A phenylalanine sits in a loop at this binding site, flanked by an aspartate and a lysine, so a partner meets an aromatic ring with a charge on either side. It belongs to our target, a transcription elongation factor GreA/GreB C-terminal domain-containing protein.

Target sequence: MKYGNLVLEKKEFVLLKRLLNVSGFYTDNTYKNSIQKLTEELKSAIVYNEEEMPKDVIRFNSLVTIEGKNGFTNKFQLVIPSEGDFKKSKISILTPMGAAVIGYAKGDDIEWEFRNGLQTLKVAEVKQQPNEINSDVLL

Starting minibinder, 93 residues: SLKKKAKKFVKIFEKAYEKFEKKLGKKNRKLLKENGLTKDKFLKDAKEFGENGRIKDHIYIVFSDLMFLYMQAGGDKTLKKAALDMFDMVVNN

The predicted pose of the binder on its target:
């Protein structure tokens, strides 16, 4: 883990905690474990102001390339729940995949408990996008 | 009215899942079973999420699961196409 812990921007950290607080129905063990793991990891998160944020950290709206088993890659954009769209490769933070990756950096290996055991995902690339949410709603 | 919305959603999801499953070969069906991703499990979850007003969350959890499987299968295009077709049926109906 490149930075030792998850890395989040201050306003995005607050938003993420709010989103996790309203996700309280845990009927699916994979979903439950994903949300609980992220909630635990956030306790030790490194929280920066915008100016201090590393460019290689997965954030809201980041374009993420992950590498799975056998070197196959998949690209998606990490988004808030209202913007989720599987056909457009927009993955909500409140899904097992989205919760697995937020706050990790390029080059990190992410160990994630999937339904039949631990899986390893590698963060192959991170590309930042303009953060429209911060400019209008949070400020 | 949440129970009525949940019953309607479960019926829509069941039809969509059956079509999804029929598009898969034996290899992909076995992969689903080995990961505990069964029709009965998804329908039980659909009912519970629906009765709690969280139909959207159930939909995206299912597709997150299918994305993990897609990557485990080494980018199996048949699995991806079947999953996208199911997403269309569930979201647009």
């Amino acid at each position: 883990m490149k930075y030792g812990n998850l890395v989040l921007e201050k306003k995005e950290f607050v938003l993420l905690k709010r989103l996790l607080n309203v996700s309280g129905f845990y009927t699916d063990n994979t979903y439950k474990n994903s949300i609980q793991k992220l909630t635990e990891e956030l306790k030790s998160a490194i929280v920066y102001n915008e100016e201090e944020m590393p460019k290689d950290v997965i954030r809201f709206n980041s374009l993420v390339t992950i590498e799975g088993k056998n070197g196959f890659t998949n690209k998606f954009q990490l988004v808030i729940p209202s913007e989720g769209d599987f056909k457009k490769s927009k993955i909500s933070i409140l899904t097992p995949m989205g919760a697995a990756v937020i706050g990790y950096a390029k080059g990190d290996d992410i160990e994630w408990e999937f339904r039949n055991g631990l899986q390893t995902l590698k963060v192959a690339e991170v590309k930042q996008q303009p953060n429209e949410i911060n400019s209008d709603v949070l400020l | 009215s949440l129970k009525k919305k949940a019953k309607k959603f479960v019926k829509i999801f069941e039809k969509a899942y059956e079509k999804f499953e029929k598009k898969l070969g034996k290899k992909n069906r076995k992969l689903l079973k080995e990961n505990g991703l069964t029709k009965d499990k998804f329908l039980k979850d659909a009912k519970e999420f629906g009765e709690n007003g969280r139909i959207k969350d159930h939909i995206y959890i299912v597709f997150s699961d299918l994305m993990f499987l897609y990557m485990q299968a080494g980018g199996d295009k048949t699995l991806k196409k079947a999953a996208l077709d199911m997403f269309d049926m569930v979201v647009n109906n």

The structures and the effect of every substitution are inferred from computational prediction, not measured.

The binder rests mainly on its helix 4, which spans the target from Phe86, that loop phenylalanine, to a hydrophobic patch around Met97 and Phe114. Helix 5 meets target Phe86 and Lys87, while helix 3 faces target Thr27, Asp28 and Arg115. Every substitution is in the binder, and each candidate is built on and compared with the current lead, initially the starting design.

The first candidate, A83L, enlarges a helix 5 alanine that just grazes target Phe86. I'd call A83L neutral for predicted binding, and it is not kept. The leucine does pack against the ring, but the extra contact apparently adds little.

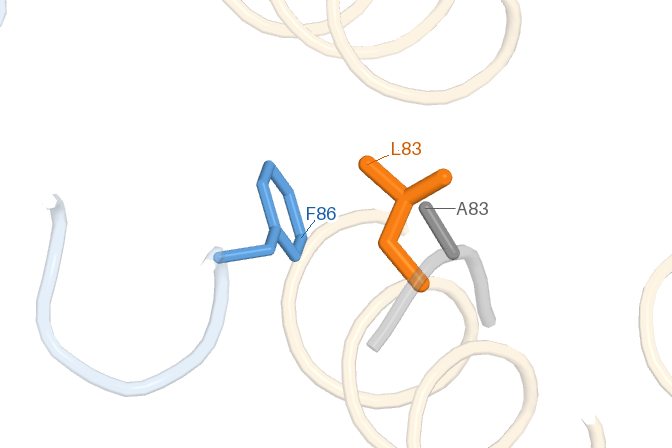
A83L beside target Phe86, with the old side chain in gray, the new one in orange and the target in blue. Only one of the repeated predictions is pictured each time, with dashes for its possible hydrogen bonds; only those that persist from model to model count as bonds in the text.

In K41L+M67D+F68H, binder Lys41 starts in a salt bridge with target Asp28. On helix 4, Met67 touches target Ile91, and Phe68 lies against target Met97, Trp112, Phe114 and Leu121. Status of the trio: predicted affinity diminished versus the current lead. The new side chains cannot be placed reliably. A polar histidine may suit that hydrophobic patch poorly, though no single substitution can be blamed.

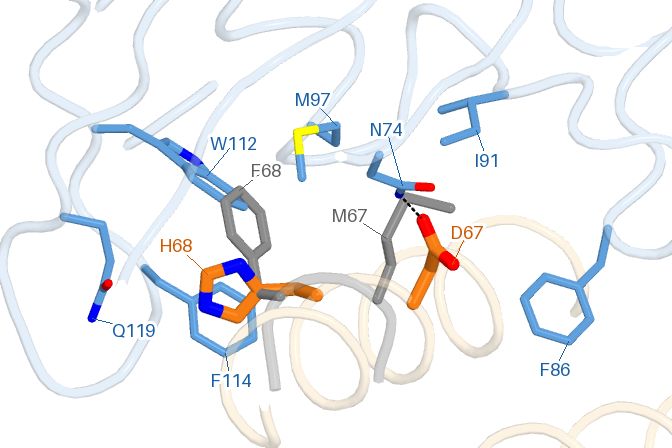
F68H and M67D among target Asn74, Phe86, Ile91, Met97 and Phe114.

A83F puts a ring on the alanine at the edge of target Phe86. It makes predicted binding no different, so Ala83 stays. The phenylalanine finds no stable partner, and binder Leu84 and Asn52 lose touch with target Phe86 and Phe25, respectively. Bulk here seems tolerated but unrewarded.

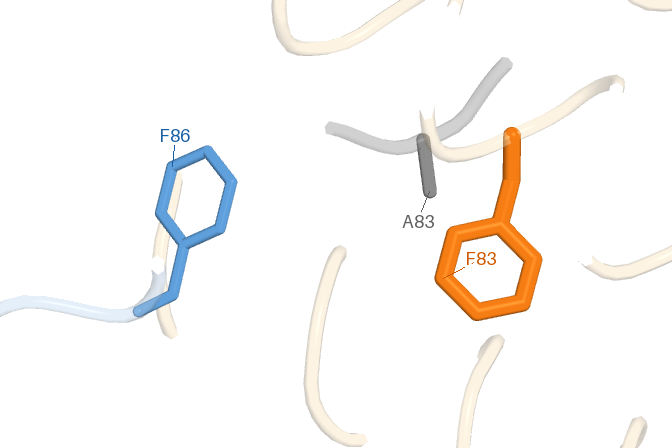
A83F next to target Phe86.

S64R+F68L alters the middle of helix 4, where Ser64 touches target Pro96 and hydrogen-bonds to the backbone of target Met97, and Phe68 covers the hydrophobic patch. Here's the takeaway: modelled binding deteriorates. The pose is uncertain, but arginine could crowd a close approach, and leucine could cover less of the patch than a ring does.

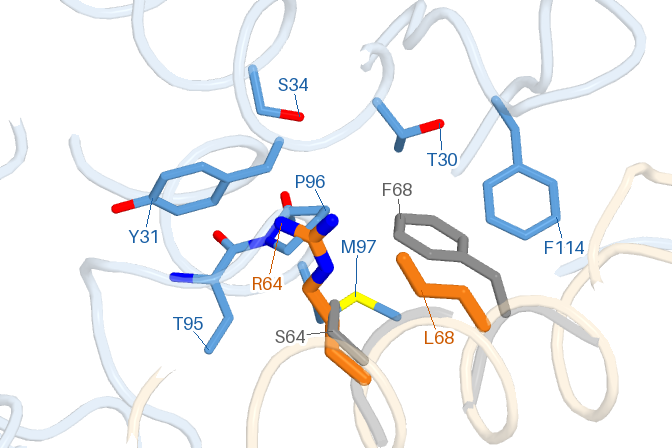
F68L and S64R laid onto the earlier design's pose, near target Thr95, Pro96, Met97 and Phe114.

E48D+D88K shortens a helix 3 glutamate resting on target Thr27 and reverses the charge of a helix 5 aspartate paired with target Lys87. I'd call this pair a loser for predicted binding. No dependable geometry emerges, although trading a salt bridge for two facing lysines is a plausible cost.

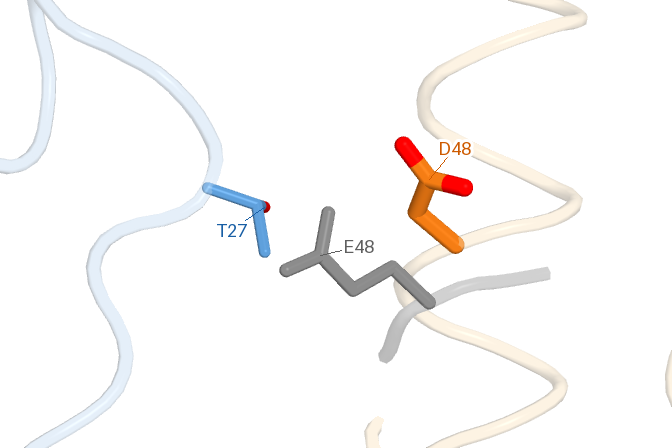
E48D beside target Thr27.

L37G+E48F+L69F changes a loop leucine lying against target Arg115, the glutamate on target Thr27, and a helix 4 leucine that brushes target Phe114. Its status: computed affinity falls below the current lead's. Without a trustworthy pose I can only suggest causes, such as glycine giving up packing and loosening the loop.

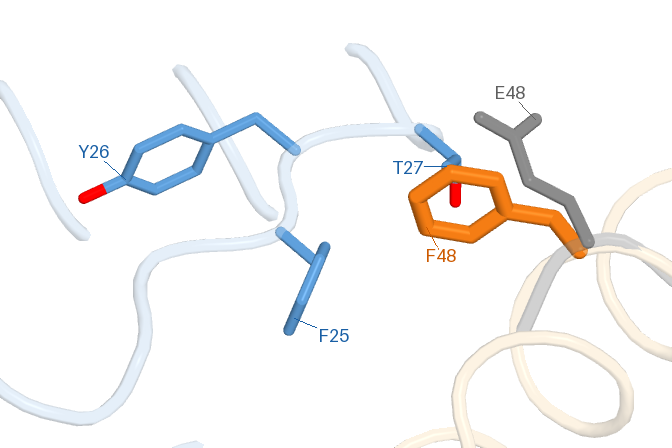
E48F overlaid on the earlier design's pose, with target Phe25, Tyr26 and Thr27.

L84Y replaces a helix 5 leucine that contacts target Phe86 and Lys87. It leaves expected binding about the same and is set aside. The tyrosine keeps only the Phe86 contact. Elsewhere, binder Gln72 gains a hydrogen bond to the backbone of target Thr120 while binder Phe68 leaves target Leu121, perhaps an even trade.

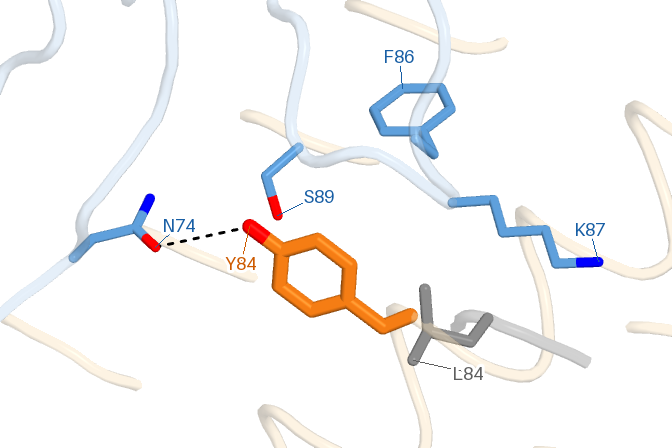
L84Y with target Asn74, Phe86, Lys87 and Ser89.

I61L moves the branch point of a helix 4 side chain seated on target Tyr31 and Pro96. The takeaway is that predicted binding holds steady, and Ile61 remains. The leucine's placement is unresolved, so contacts cannot explain the tie.

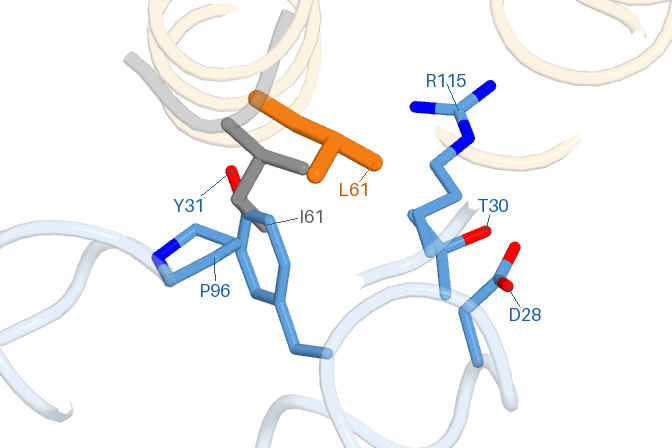
I61L near target Tyr31, Pro96 and Arg115.

Y60L+Y70S+M71D reaches along helix 4. Tyr60 hydrogen-bonds to the backbone of target Gly84, Tyr70 leans on target Phe72, and Met71 lies across target Ile66 and Asn74. I'd count this candidate a loser for modelled binding. Its arrangement is unclear, but serine and aspartate would offer the target's strands much less nonpolar surface.

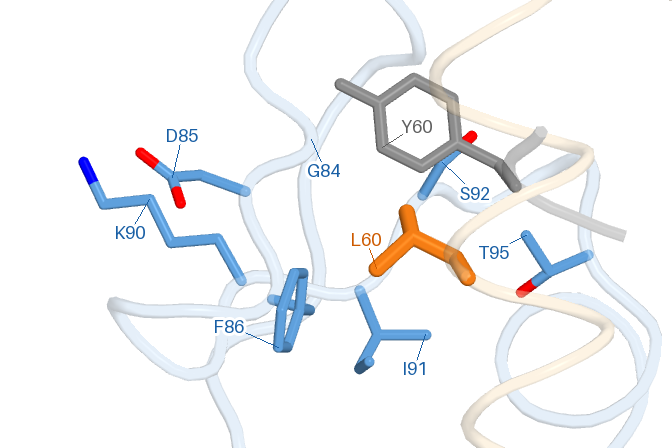
Y60L near target Gly84, Phe86, Ile91 and Ser92.

K41W+K56L+Y70F replaces the lysine paired with target Asp28, a helix 4 lysine skimming target Ser82, and the tyrosine on target Phe72. Status of this set: predicted affinity is lower than the current lead's. There is no reliable pose to read, though removing positive charge near the target's aspartates may contribute.

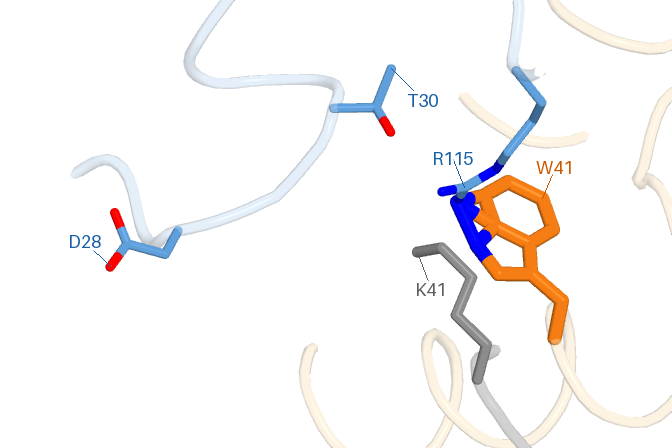
K41W with target Asp28, Thr30 and Arg115.

Q72Y enlarges a helix 4 glutamine in glancing contact with target Lys69, Phe114 and Gln119. It makes predicted binding weaker. Where the ring goes is uncertain; it may be too bulky or rigid for a spot that accommodates a flexible amide.

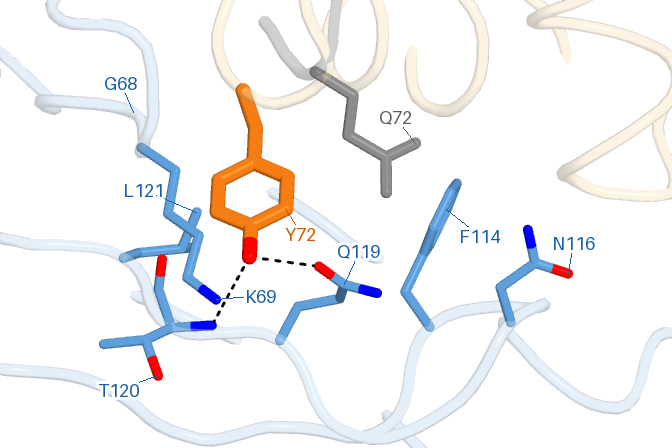
Q72Y among target Lys69, Phe114, Asn116 and Gln119.

L84E puts an acid in place of the leucine against target Phe86 and Lys87. Here's the takeaway for L84E: predicted binding improves greatly, and this becomes the current lead. Glutamate keeps both contacts. Binder Phe87 now reaches target Asp85, binder Ser64 meets target Thr95, and the backbone of binder Met71 hydrogen-bonds to target Asn70. Since tyrosine brought no gain here, I suspect the negative charge near target Lys87 helps, although no new salt bridge is modelled.

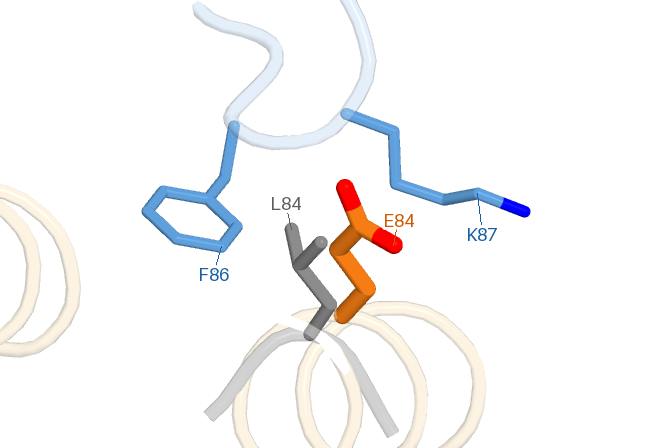
L84E beside target Phe86 and Lys87.

On that background, D45Y+F87V changes a helix 3 aspartate that scarcely reaches target Thr27 and a helix 5 ring spread over target Asp85, Phe86 and Lys87. I'd call the combination a loser for computed binding. Tyr45 packs against target Asp28, but Val87 holds only target Phe86, and binder Met71 slips off target Phe72. Reduced coverage of the loop looks a likely cost.

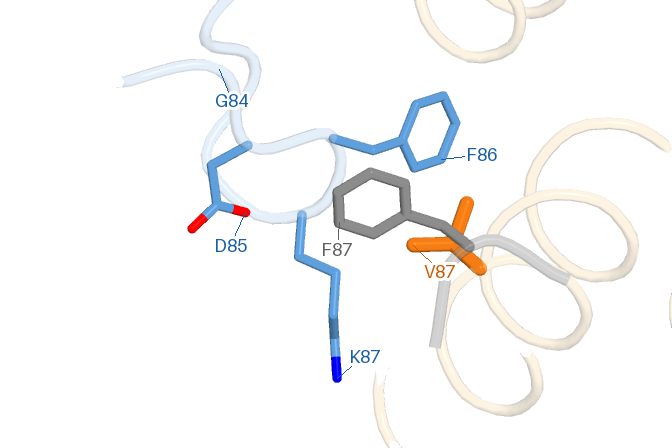
F87V, from D45Y+F87V, with target Gly84, Asp85, Phe86 and Lys87.

F87V alone removes the same ring from target Asp85, Phe86 and Lys87. Status of F87V: predicted affinity sharply diminished versus the current lead. No clear pose results, but valine is probably too short to span the loop, and its branching suits a helix poorly. The smaller drop alongside D45Y hints that the tyrosine partly compensates.

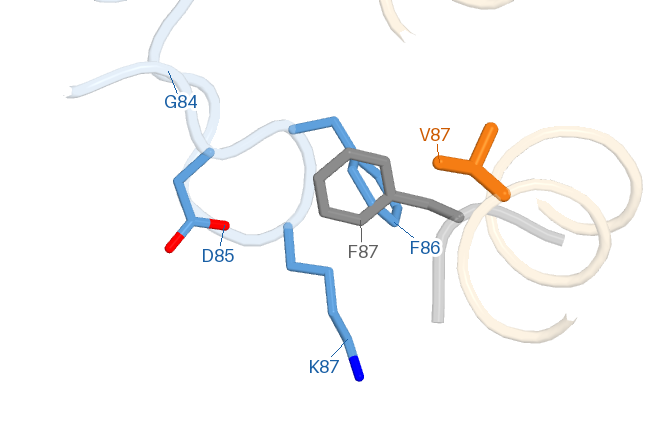
F87V alone, with target Gly84, Asp85, Phe86 and Lys87.

E48T shortens the helix 3 glutamate, which in the current lead touches target Tyr26 and Thr27. It makes modelled binding weaker. Threonine retains only the Thr27 contact, and a new hydrogen bond from binder Asp45 to that residue does not make up the difference. Glutamate's reach and polarity may both matter, which would fit the earlier combinations carrying aspartate or phenylalanine here.

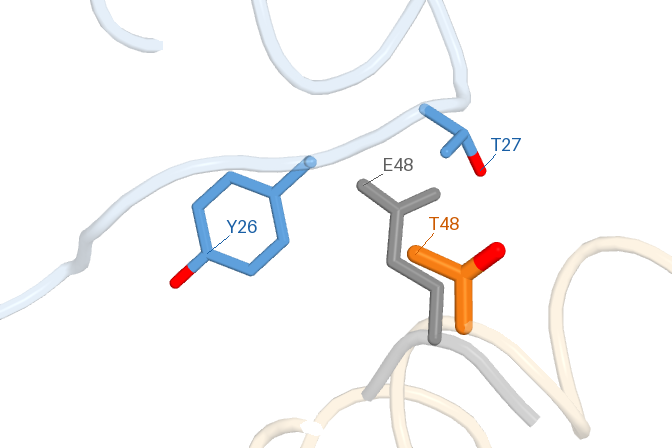
E48T beside target Tyr26 and Thr27.

Y60N+F87Y changes two rings facing one loop: the tyrosine bonded to the backbone of target Gly84, and the phenylalanine over target Asp85, Phe86 and Lys87. I'd call it a big winner for predicted binding, and both substitutions join L84E in the current lead. Tyr87 preserves the ring's contacts, while Asn60 hydrogen-bonds to the backbone of target Pro81 and touches target Ser92. Binder Lys56 takes over the bond to target Gly84 and settles against target Ser82, though binder Ser64 loses its bond to target Met97. A smaller residue at 60 may let the loop seat better, but neither substitution is tested alone.

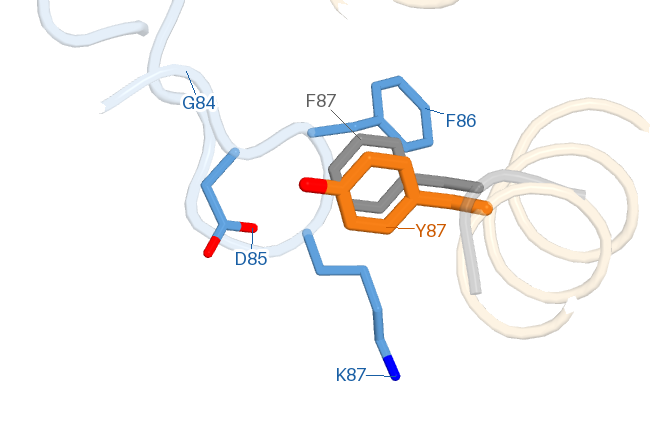
F87Y against target Gly84, Asp85, Phe86 and Lys87.

N35H+K41T replaces a helix 2 asparagine on target Asn116 and the lysine that pairs with target Asp28 while lying close to target Arg115. The takeaway: expected binding holds steady, and neither is carried forward. His35 packs and hydrogen-bonds with target Asn116, while Thr41 hardly reaches target Arg115. Losing an attraction and a repulsion together may roughly cancel.

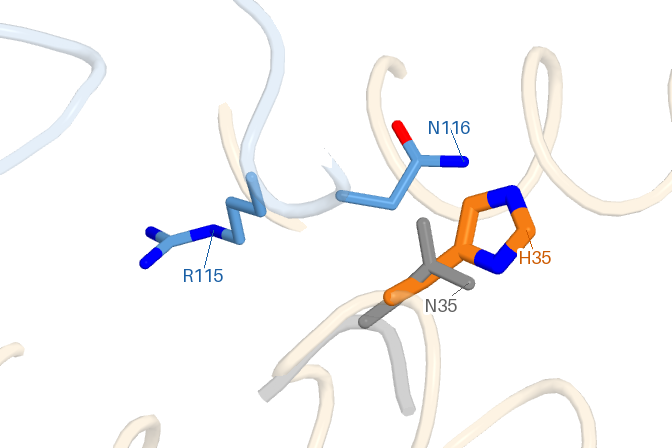
N35H near target Arg115 and Asn116.

D45E+M67D+Y70I lengthens the aspartate near target Asp28, replaces a methionine now touching target Asn74, Phe86, Ser89 and Ile91, and removes the ring on target Phe72. Status of this candidate: predicted affinity improved, making it the current lead. Glu45 forms a salt bridge with target Arg115, though it stays near the like charge of target Asp28. Asp67 hydrogen-bonds to target Asn74 and packs against target Phe86, which Ile70 merely grazes. Binder Phe42 and Phe49 gain contacts with target Arg115 and Tyr31, respectively, while binder Lys41 loses both its salt bridge and its repulsion. The new polar pairings may explain the gain, but the credit cannot be divided. M67D also appeared in a losing set, so a combination's result says little about each member.

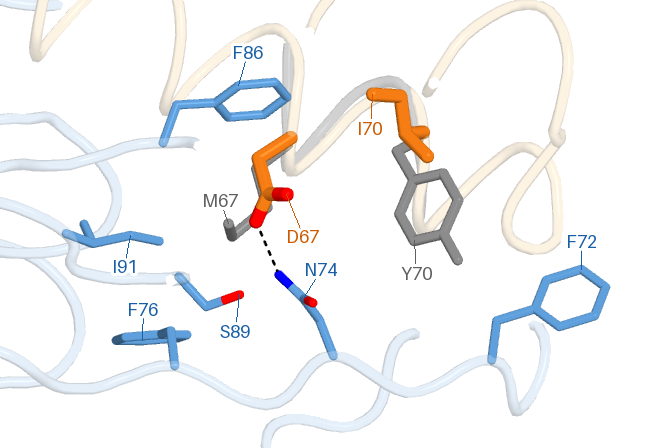
M67D and Y70I among target Phe72, Asn74, Phe86 and Ile91.

The best of the series carries D45E+Y60N+M67D+Y70I+L84E+F87Y. It is predicted to bind far better than the start, and its interface is modelled with confidence.

Final sequence: SLKKKAKKFVKIFEKAYEKFEKKLGKKNRKLLKENGLTKDKFLKEAKEFGENGRIKDHINIVFSDLDFLIMQAGGDKTLKKAAEDMYDMVVNN

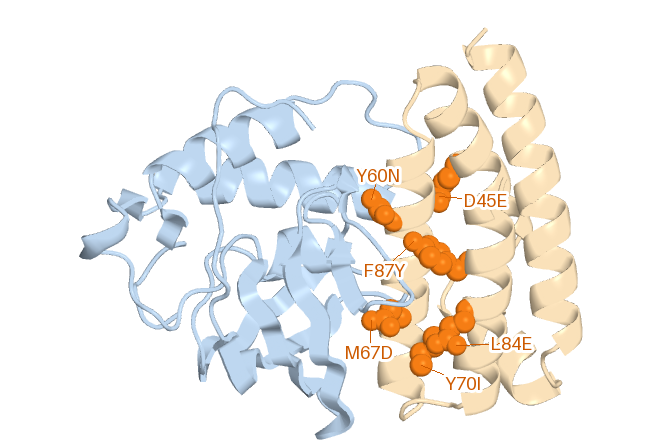
The final complex, with the target in pale blue, the binder in pale orange and side chains that differ from the start as orange spheres.

The predictions favor a binder that covers the target's Phe86 loop with an aromatic ring at position 87 and sets acids near target Lys87, with glutamate at 84 and aspartate at 88. The evidence is firmest at binder positions 84 and 87, where single substitutions have large effects. Along helix 4, the combinations favor asparagine at 60, a small residue at 64, and hydrophobic Phe68 and Met71 against the target's Met97 patch and neighboring strands, with room for aspartate at 67. On helix 3 they favor glutamates at 45 and 48, long enough to reach target Arg115 and Thr27. They argue against valine at binder position 87, threonine at 48 and tyrosine at 72, and more tentatively against positive charge at 64 or 88 and giving up phenylalanine at 68. Extra bulk at 83 brings no predicted benefit.